# Fitting a minibinder to a tetratricopeptide repeat protein

How can a binder cover nonpolar surface while accommodating the charges around it? This site on a tetratricopeptide repeat protein from the Terrabacteria group mixes leucine, glycine and proline with glutamate, lysine and arginine, whose charges are costly to bury. All structures and binding effects here come from computation, not experiment.

Target: MTDAYDLYQQGREHLKRGMAAQATVALEKAKRLEPDKASIREALGIAYFRIQRWSEAEAEFRVVLELSPTDDYAHYALGRTLEKLGRDAEANGHYKLASSMSPSTERYADRIMDLEPPEPDGSNPT

Starting binder, 85 residues: MKKKKKRKRKDLEEIVIRLLTDAPRRYLAGGDGDFEELMVFYRVFLRMYRQAKKDGSDRFAPVFEKALKEFEEDFKRLKKRREER

Predicted starting complex, target first:
């Protein structure tokens, strides 16, 4: 009988080989066995992000942050996911937190956006 | 294996708490996204606060109480600014 650790390792191996869809199958089984394991949830979030299932990736990364609120990578990954979902201000909050938690990881600060409101001008409609 | 990922827990927690208590004033750009960014900081602060209480790390209780008051003031300021636009 396959346990959660074995399924997690299968999912990790699929991710290493670029087989993110197969990774979700193994990792969903691992999640059913151990739903509160941050490592399983993070791997599943990565897998969903790679196959462009943005809402599913968001859900998994949010569980990682419930379990570990100072996880700098999870903040960054959630920010990336929220950008894909068009929620830029929320993404920015997470990028700023990731950068604050790991200032030496330059890519976190590089993702921070300038979110000044667009001017109400006479630009063409549409 | 926890190689090189291990930080002194006190140092990391202290840094993050200070950032969460100061973030509304230092990181917000003054645009339309300030409320949403503040909400992100606030949710993380509450999760950290609950975690610290579970772990018995009550030495930061005055910091958490001060931060809650400051978040409330910042929310009031942002709500007023939206109404004046």
């Amino acid at each position: 009988m396959t346990d959660a650790y074995d399924l997690y390792q299968q999912g990790r191996e699929h991710l290493k080989r670029g087989m993110a869809a197969q990774a979700t199958v193994a990792l969903e089984k691992a999640k059913r066995l151990e739903p509160d394991k941050a490592s399983i949830r993070e791997a599943l979030g990565i897998a969903y992000f790679r196959i462009q299932r943005w809402s599913e990736a968001e859900a998994e990364f949010r569980v990682v942050l419930e379990l570990s609120p100072t996880d700098d990578y999870a903040h960054y990954a959630l920010g990336r996911t929220l950008e894909k979902l068009g929620r830029d201000a929320e993404a920015n909050g997470h990028y700023k937190l990731a950068s604050s938690m790991s200032p030496s990881t330059e890519r976190y600060a590089d993702r921070i956006m300038d979110l000044e409101p667009p001017e109400p001008d006479g630009s063409n409609p549409t | 294996m926890k190689k090189k990922k291990k930080r002194k827990r006190k140092d990391l927690e202290e840094i993050v708490i200070r950032l969460l208590t100061d973030a509304p004033r230092r990181y917000l750009a003054g645009g339309d996204g300030d409320f949403e960014e503040l909400m992100v900081f606030y949710r993380v602060f509450l999760r950290m606060y609950r975690q610290a209480k579970k772990d018995g790390s009550d030495r930061f209780a005055p910091v958490f109480e001060k931060a809650l008051k400051e978040f409330e003031e910042d929310f009031k300021r942002l709500k007023k600014r939206r109404e004046e636009r």

Mutations are always in the binder. Each mutant is made from and compared with the reference, the best design so far.

## Side chains along the two binder helices

What happens on changing tyrosine 27 to arginine and arginine 47 to lysine?

Prediction: The mutant ranks far lower. In the reference, Tyr27 on helix 1 hydrogen-bonds to target Lys96 and Ser100, while Arg47 on helix 2 forms a salt bridge with target Glu66. The mutant cannot be placed reliably, so its contacts are unknown.

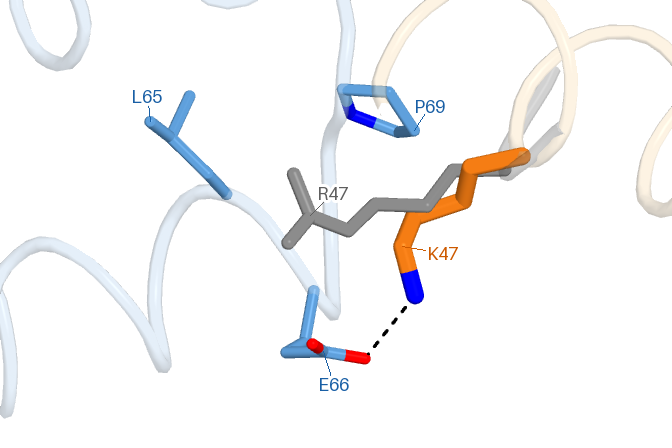
Arginine 47 to lysine, old side chain gray and new orange, with target Leu65, Glu66 and Pro69 in blue. Each close-up shows one of several predicted models, with close polar atoms joined by dashes; the text counts only contacts that most of the models share.

What about arginine 7 to glutamate with glutamate 37 to lysine?

Prediction: The effect is strongly negative. Arg7 has no stable target contact, but Glu37 hydrogen-bonds to target Asn92 and pairs with Lys96. No dependable pose emerges, plausibly because lysine turns that attraction into repulsion.

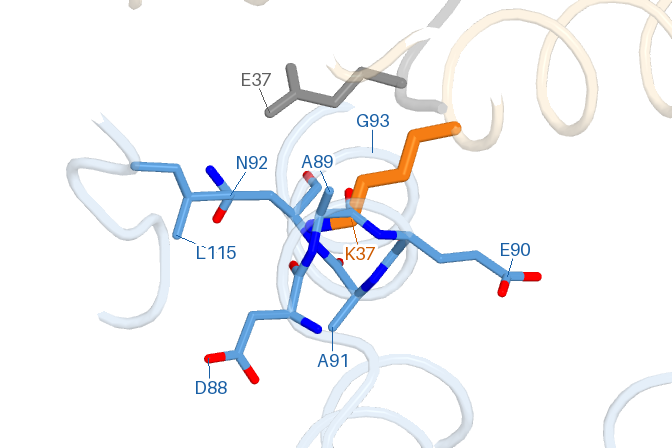
Glutamate 37 to lysine, overlaid on the reference pose, near target Asn92 and Gly93.

How does arginine 7 to glutamate fare with methionine 48 to valine?

Prediction: It ranks lower. Position 7 still has no steady partner. Met48 rests against the target's loop residues Pro69 and Thr70, which the shorter valine only grazes as the binder shifts. Lost packing may matter, though the charge reversal could too.

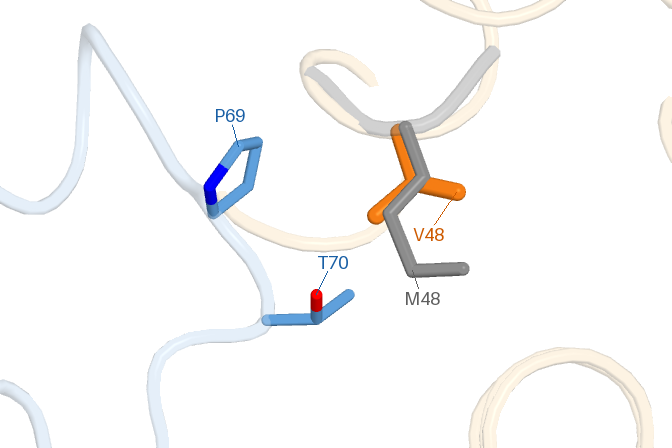
Methionine 48 to valine beside target Pro69 and Thr70.

What follows from phenylalanine 41 to glutamate and valine 44 to threonine?

Prediction: Binding is much less likely, by the model. Both original side chains cover target Leu97, and Phe41 also lies against Gly93 and Lys96. The new pose is uncertain, but polar groups probably suit this nonpolar patch poorly.

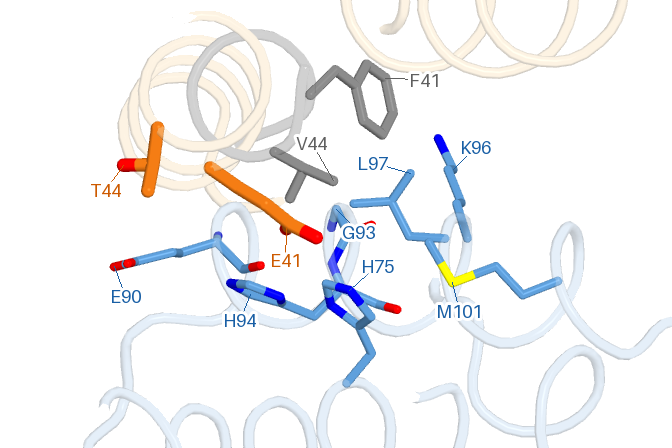
Phenylalanine 41 to glutamate and valine 44 to threonine, overlaid on the reference pose, near target Gly93 and Leu97.

How do glutamate 37 to aspartate and valine 40 to alanine compare with the reference?

Prediction: The pair is strongly deleterious, leaving no convincing pose. Aspartate keeps the charge but may not reach target Asn92 and Lys96. Alanine offers less surface than Val40, which nestles against target Glu90, Gly93 and His94.

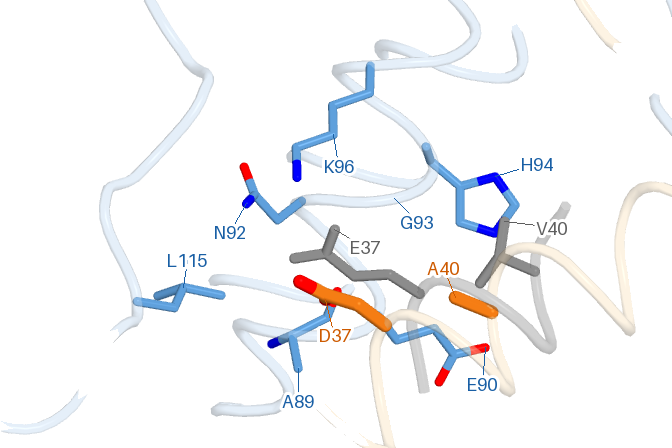
Glutamate 37 to aspartate and valine 40 to alanine near target Asn92, His94 and Lys96.

What is the effect of tyrosine 27 to valine with arginine 47 to aspartate?

Prediction: The mutant ranks far lower, its placement unresolved. Valine lacks tyrosine's hydrogen-bonding hydroxyl, and aspartate would bring negative charge toward target Glu66. Either could contribute.

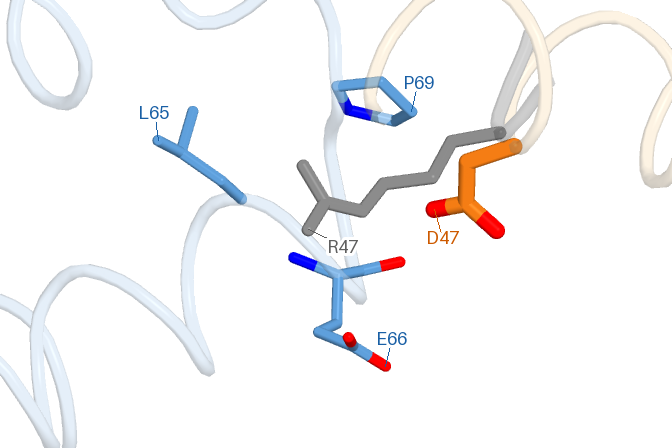
Arginine 47 to aspartate, overlaid on the reference pose, near target Glu66 and Pro69.

And leucine 19 to glutamine with glutamate 37 to glutamine?

Prediction: These are expected to impair binding greatly. Leu19, which contacts target Ser100, becomes polar, and position 37 loses the charge that pairs with target Lys96. Without a trustworthy pose, both explanations remain inferences.

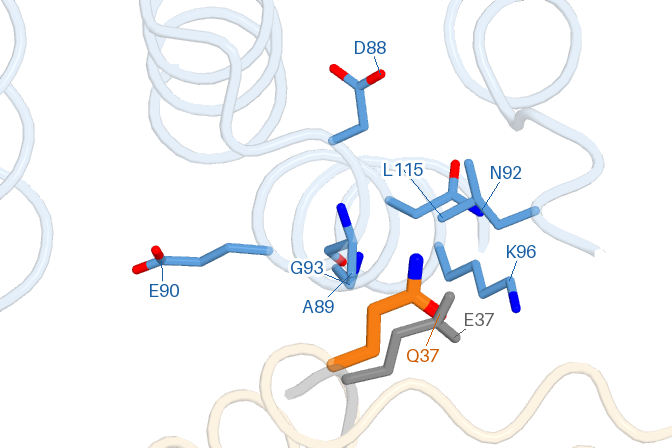
Glutamate 37 to glutamine, overlaid on the reference pose, near target Asn92 and Lys96.

What comes of phenylalanine 41 to leucine and valine 44 to glutamine?

Prediction: The effect is strongly negative, and the model settles on no clear arrangement. Removing the aromatic ring and adding a polar amide probably spoils the nonpolar cover over target Leu97.

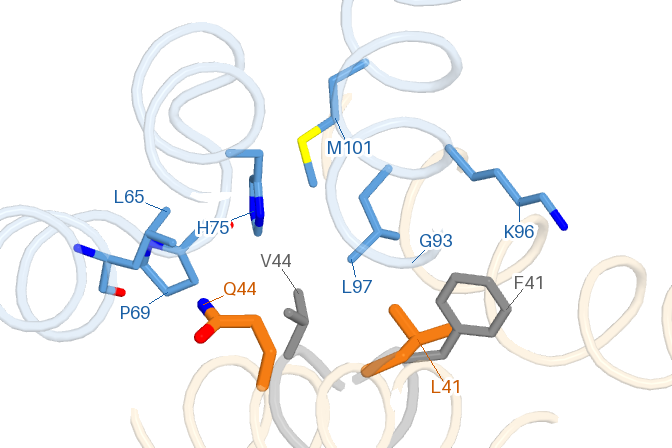
Phenylalanine 41 to leucine and valine 44 to glutamine, overlaid on the reference pose, near target His75 and Leu97.

## The target's Thr70 loop and neighbouring helices

What happens with leucine 12 to histidine and phenylalanine 60 to proline?

Prediction: The mutant ranks higher and becomes the reference, carrying both mutations forward. Leu12 on helix 1 has no steady partner, whereas His12 hydrogen-bonds to the backbones of target Thr70 and Met101 and lies against Asp72. The binder shifts, bringing its Ile15 onto target Ser100 and its Tyr27 off target Lys96. Position 60, in a binder loop, makes no lasting contact either way. Histidine offers the visible explanation, but its contribution is not isolated.

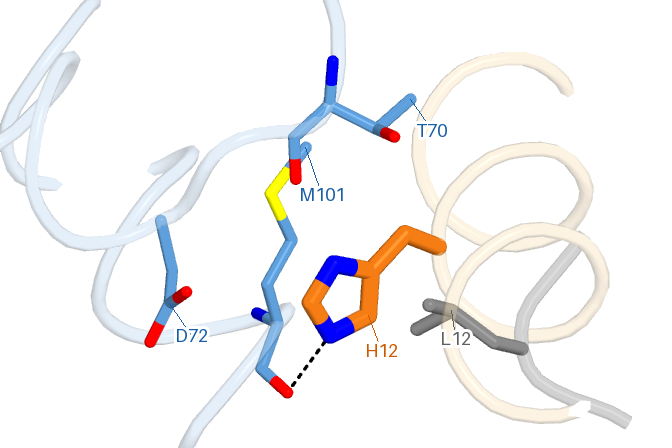
Leucine 12 to histidine among target Thr70, Asp72 and Met101.

How does this reference respond to glutamate 37 to leucine and methionine 48 to histidine?

Prediction: It becomes far less likely to bind, by the model, and has no reliable pose. Leucine cannot reproduce the polar bonds to target Asn92 and Lys96, and histidine may fit the target's Pro69 less well than flexible methionine.

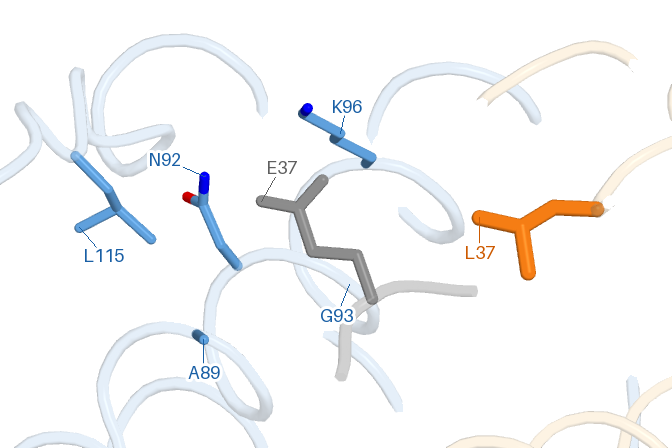
Glutamate 37 to leucine, overlaid on the reference pose, near target Asn92 and Lys96.

What about isoleucine 15 to leucine with glutamate 37 to tyrosine?

Prediction: The pair is strongly deleterious. Ile15 sits against target Ser100 and Met101, where different branching might alter the fit, and tyrosine gives up the salt bridge to target Lys96. The mutant's own contacts cannot be assigned.

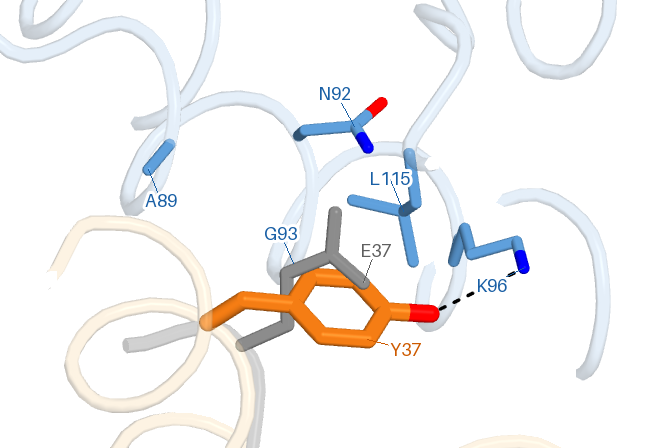
Glutamate 37 to tyrosine near target Asn92 and Lys96.

Where do arginine 9 to phenylalanine and glutamate 36 to tyrosine leave the design?

Prediction: It ranks far lower. Position 9 still only brushes target Thr70, and position 36 still rests on target Ala89. The contacts do not explain this result.

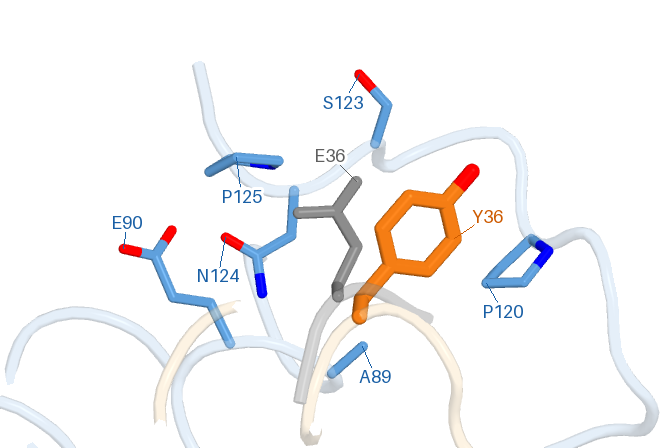
Glutamate 36 to tyrosine near target Ala89 and Glu90.

What results from glutamate 13 to lysine and phenylalanine 41 to leucine?

Prediction: They are expected to impair binding. Position 13 skims target Thr70 before and after. Leu41 loses the ring's packing and hardly reaches target Leu97, while binder Val44 loses its contact with target His75. Being nonpolar may not be enough at position 41.

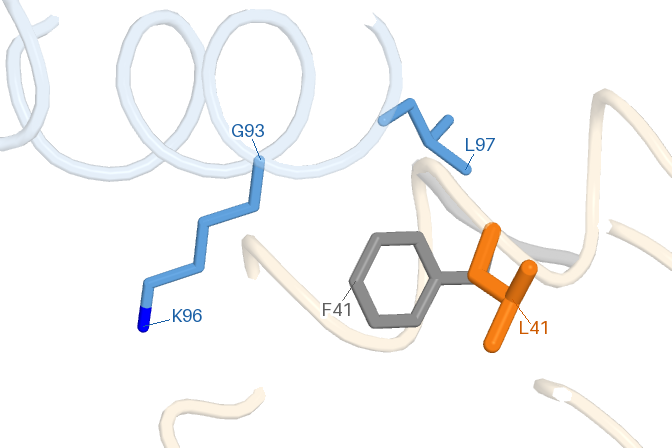
Phenylalanine 41 to leucine beside target Gly93, Lys96 and Leu97.

How do histidine 12 to tyrosine and glutamine 51 to phenylalanine fare?

Prediction: The effect is strongly negative. Phe51 packs against target Leu67 and Pro69, where Gln51 makes only glancing contact with the target. Tyr12, however, keeps packing on target Thr70 and Met101 without histidine's hydrogen bonds. The pose shifts, and binder Val44 leaves target His75. The added packing apparently cannot offset these losses.

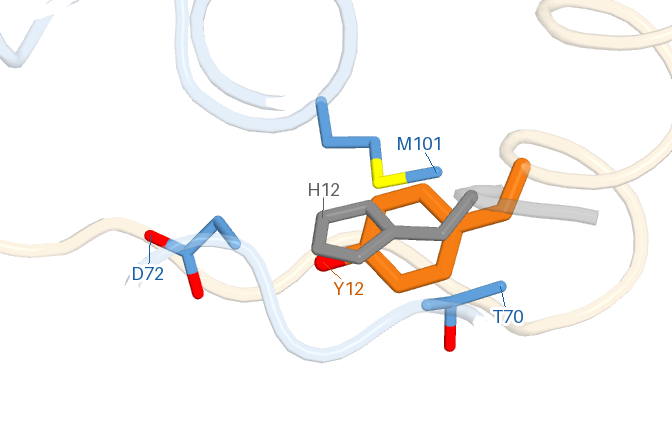
Histidine 12 to tyrosine among target Thr70, Asp72 and Met101.

## Binder helix 2, from target Glu90 to Pro69

What follows from arginine 9 to alanine with methionine 48 to glutamine?

Prediction: The mutant ranks far lower, with no credible placement. Arg9 scarcely meets the target, so the likelier cause is a polar amide replacing methionine against target Pro69 and Thr70.

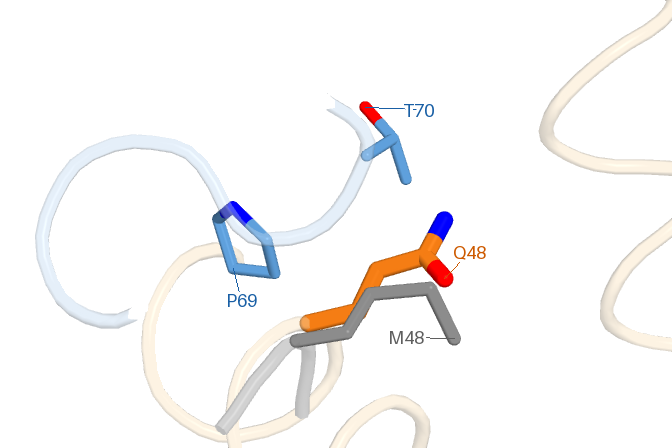
Methionine 48 to glutamine beside target Pro69 and Thr70.

And valine 40 to proline with arginine 43 to tyrosine?

Prediction: Binding is much less likely, by the model. Pro40 keeps valine's partners, but Tyr43 loses the salt bridge from Arg43 to target Glu90 and finds no steady substitute. Binder Glu36 and Glu37 also lose packing, perhaps because proline strains the helix.

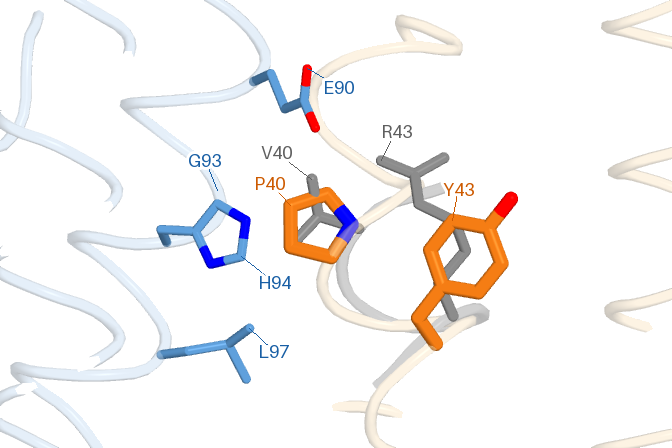
Valine 40 to proline and arginine 43 to tyrosine near target Glu90, Gly93 and His94.

What comes of arginine 47 to leucine and methionine 48 to valine?

Prediction: The pair is beneficial, and both mutations are kept. In the reference, Arg47 no longer forms a salt bridge with target Glu66 and lies near the target's positive Arg62. Leucine preserves packing on target Glu66 and Pro69, probably with less repulsion. Val48 retains target Pro69 but not Thr70, while binder His12 trades its bonds to the target backbone for a different hydrogen bond to Thr70. Val48 also appears in an earlier, lower-ranking mutant, so it cannot be credited alone.

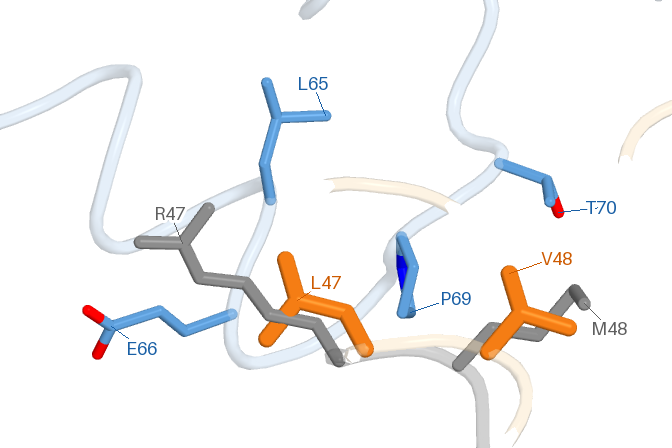
Arginine 47 to leucine and methionine 48 to valine near target Glu66, Pro69 and Thr70.

## The whole interface

This last mutant is the best overall, carrying His12, Leu47, Val48 and Pro60. It ranks far above the start, and its interface is predicted with confidence.

Final binder: MKKKKKRKRKDHEEIVIRLLTDAPRRYLAGGDGDFEELMVFYRVFLLVYRQAKKDGSDRPAPVFEKALKEFEEDFKRLKKRREER

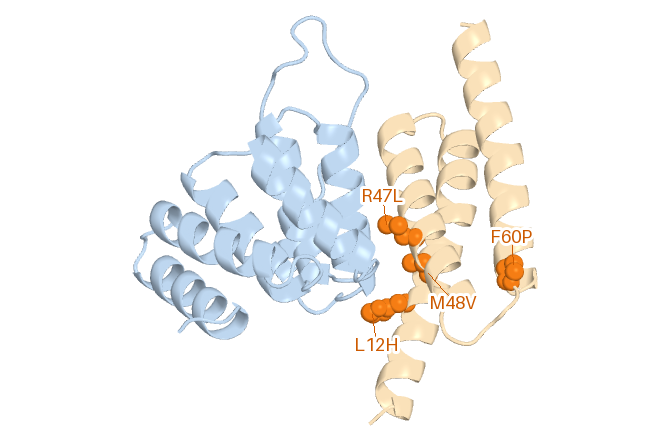
The final complex, with the target pale blue, the binder pale orange and side chains that differ from the start as orange spheres.

Because mutations come in pairs, preferences at single positions are inferences. The predictions favor a nonpolar centre on binder helix 2, with Val40, aromatic Phe41 and Val44 covering the target around Gly93 and Leu97. Beside it they favor a full-length glutamate at 37 for target Asn92 and Lys96, and arginine at 43 for target Glu90. At the target's Pro69 and Thr70 loop, they favor a hydrogen-bonding histidine at binder position 12 and nonpolar side chains at 47 and 48.

They disfavor shortening, neutralizing or reversing the charge of binder Glu37, shrinking the central side chains or making them polar, placing polar groups at 48, and putting proline into helix 2.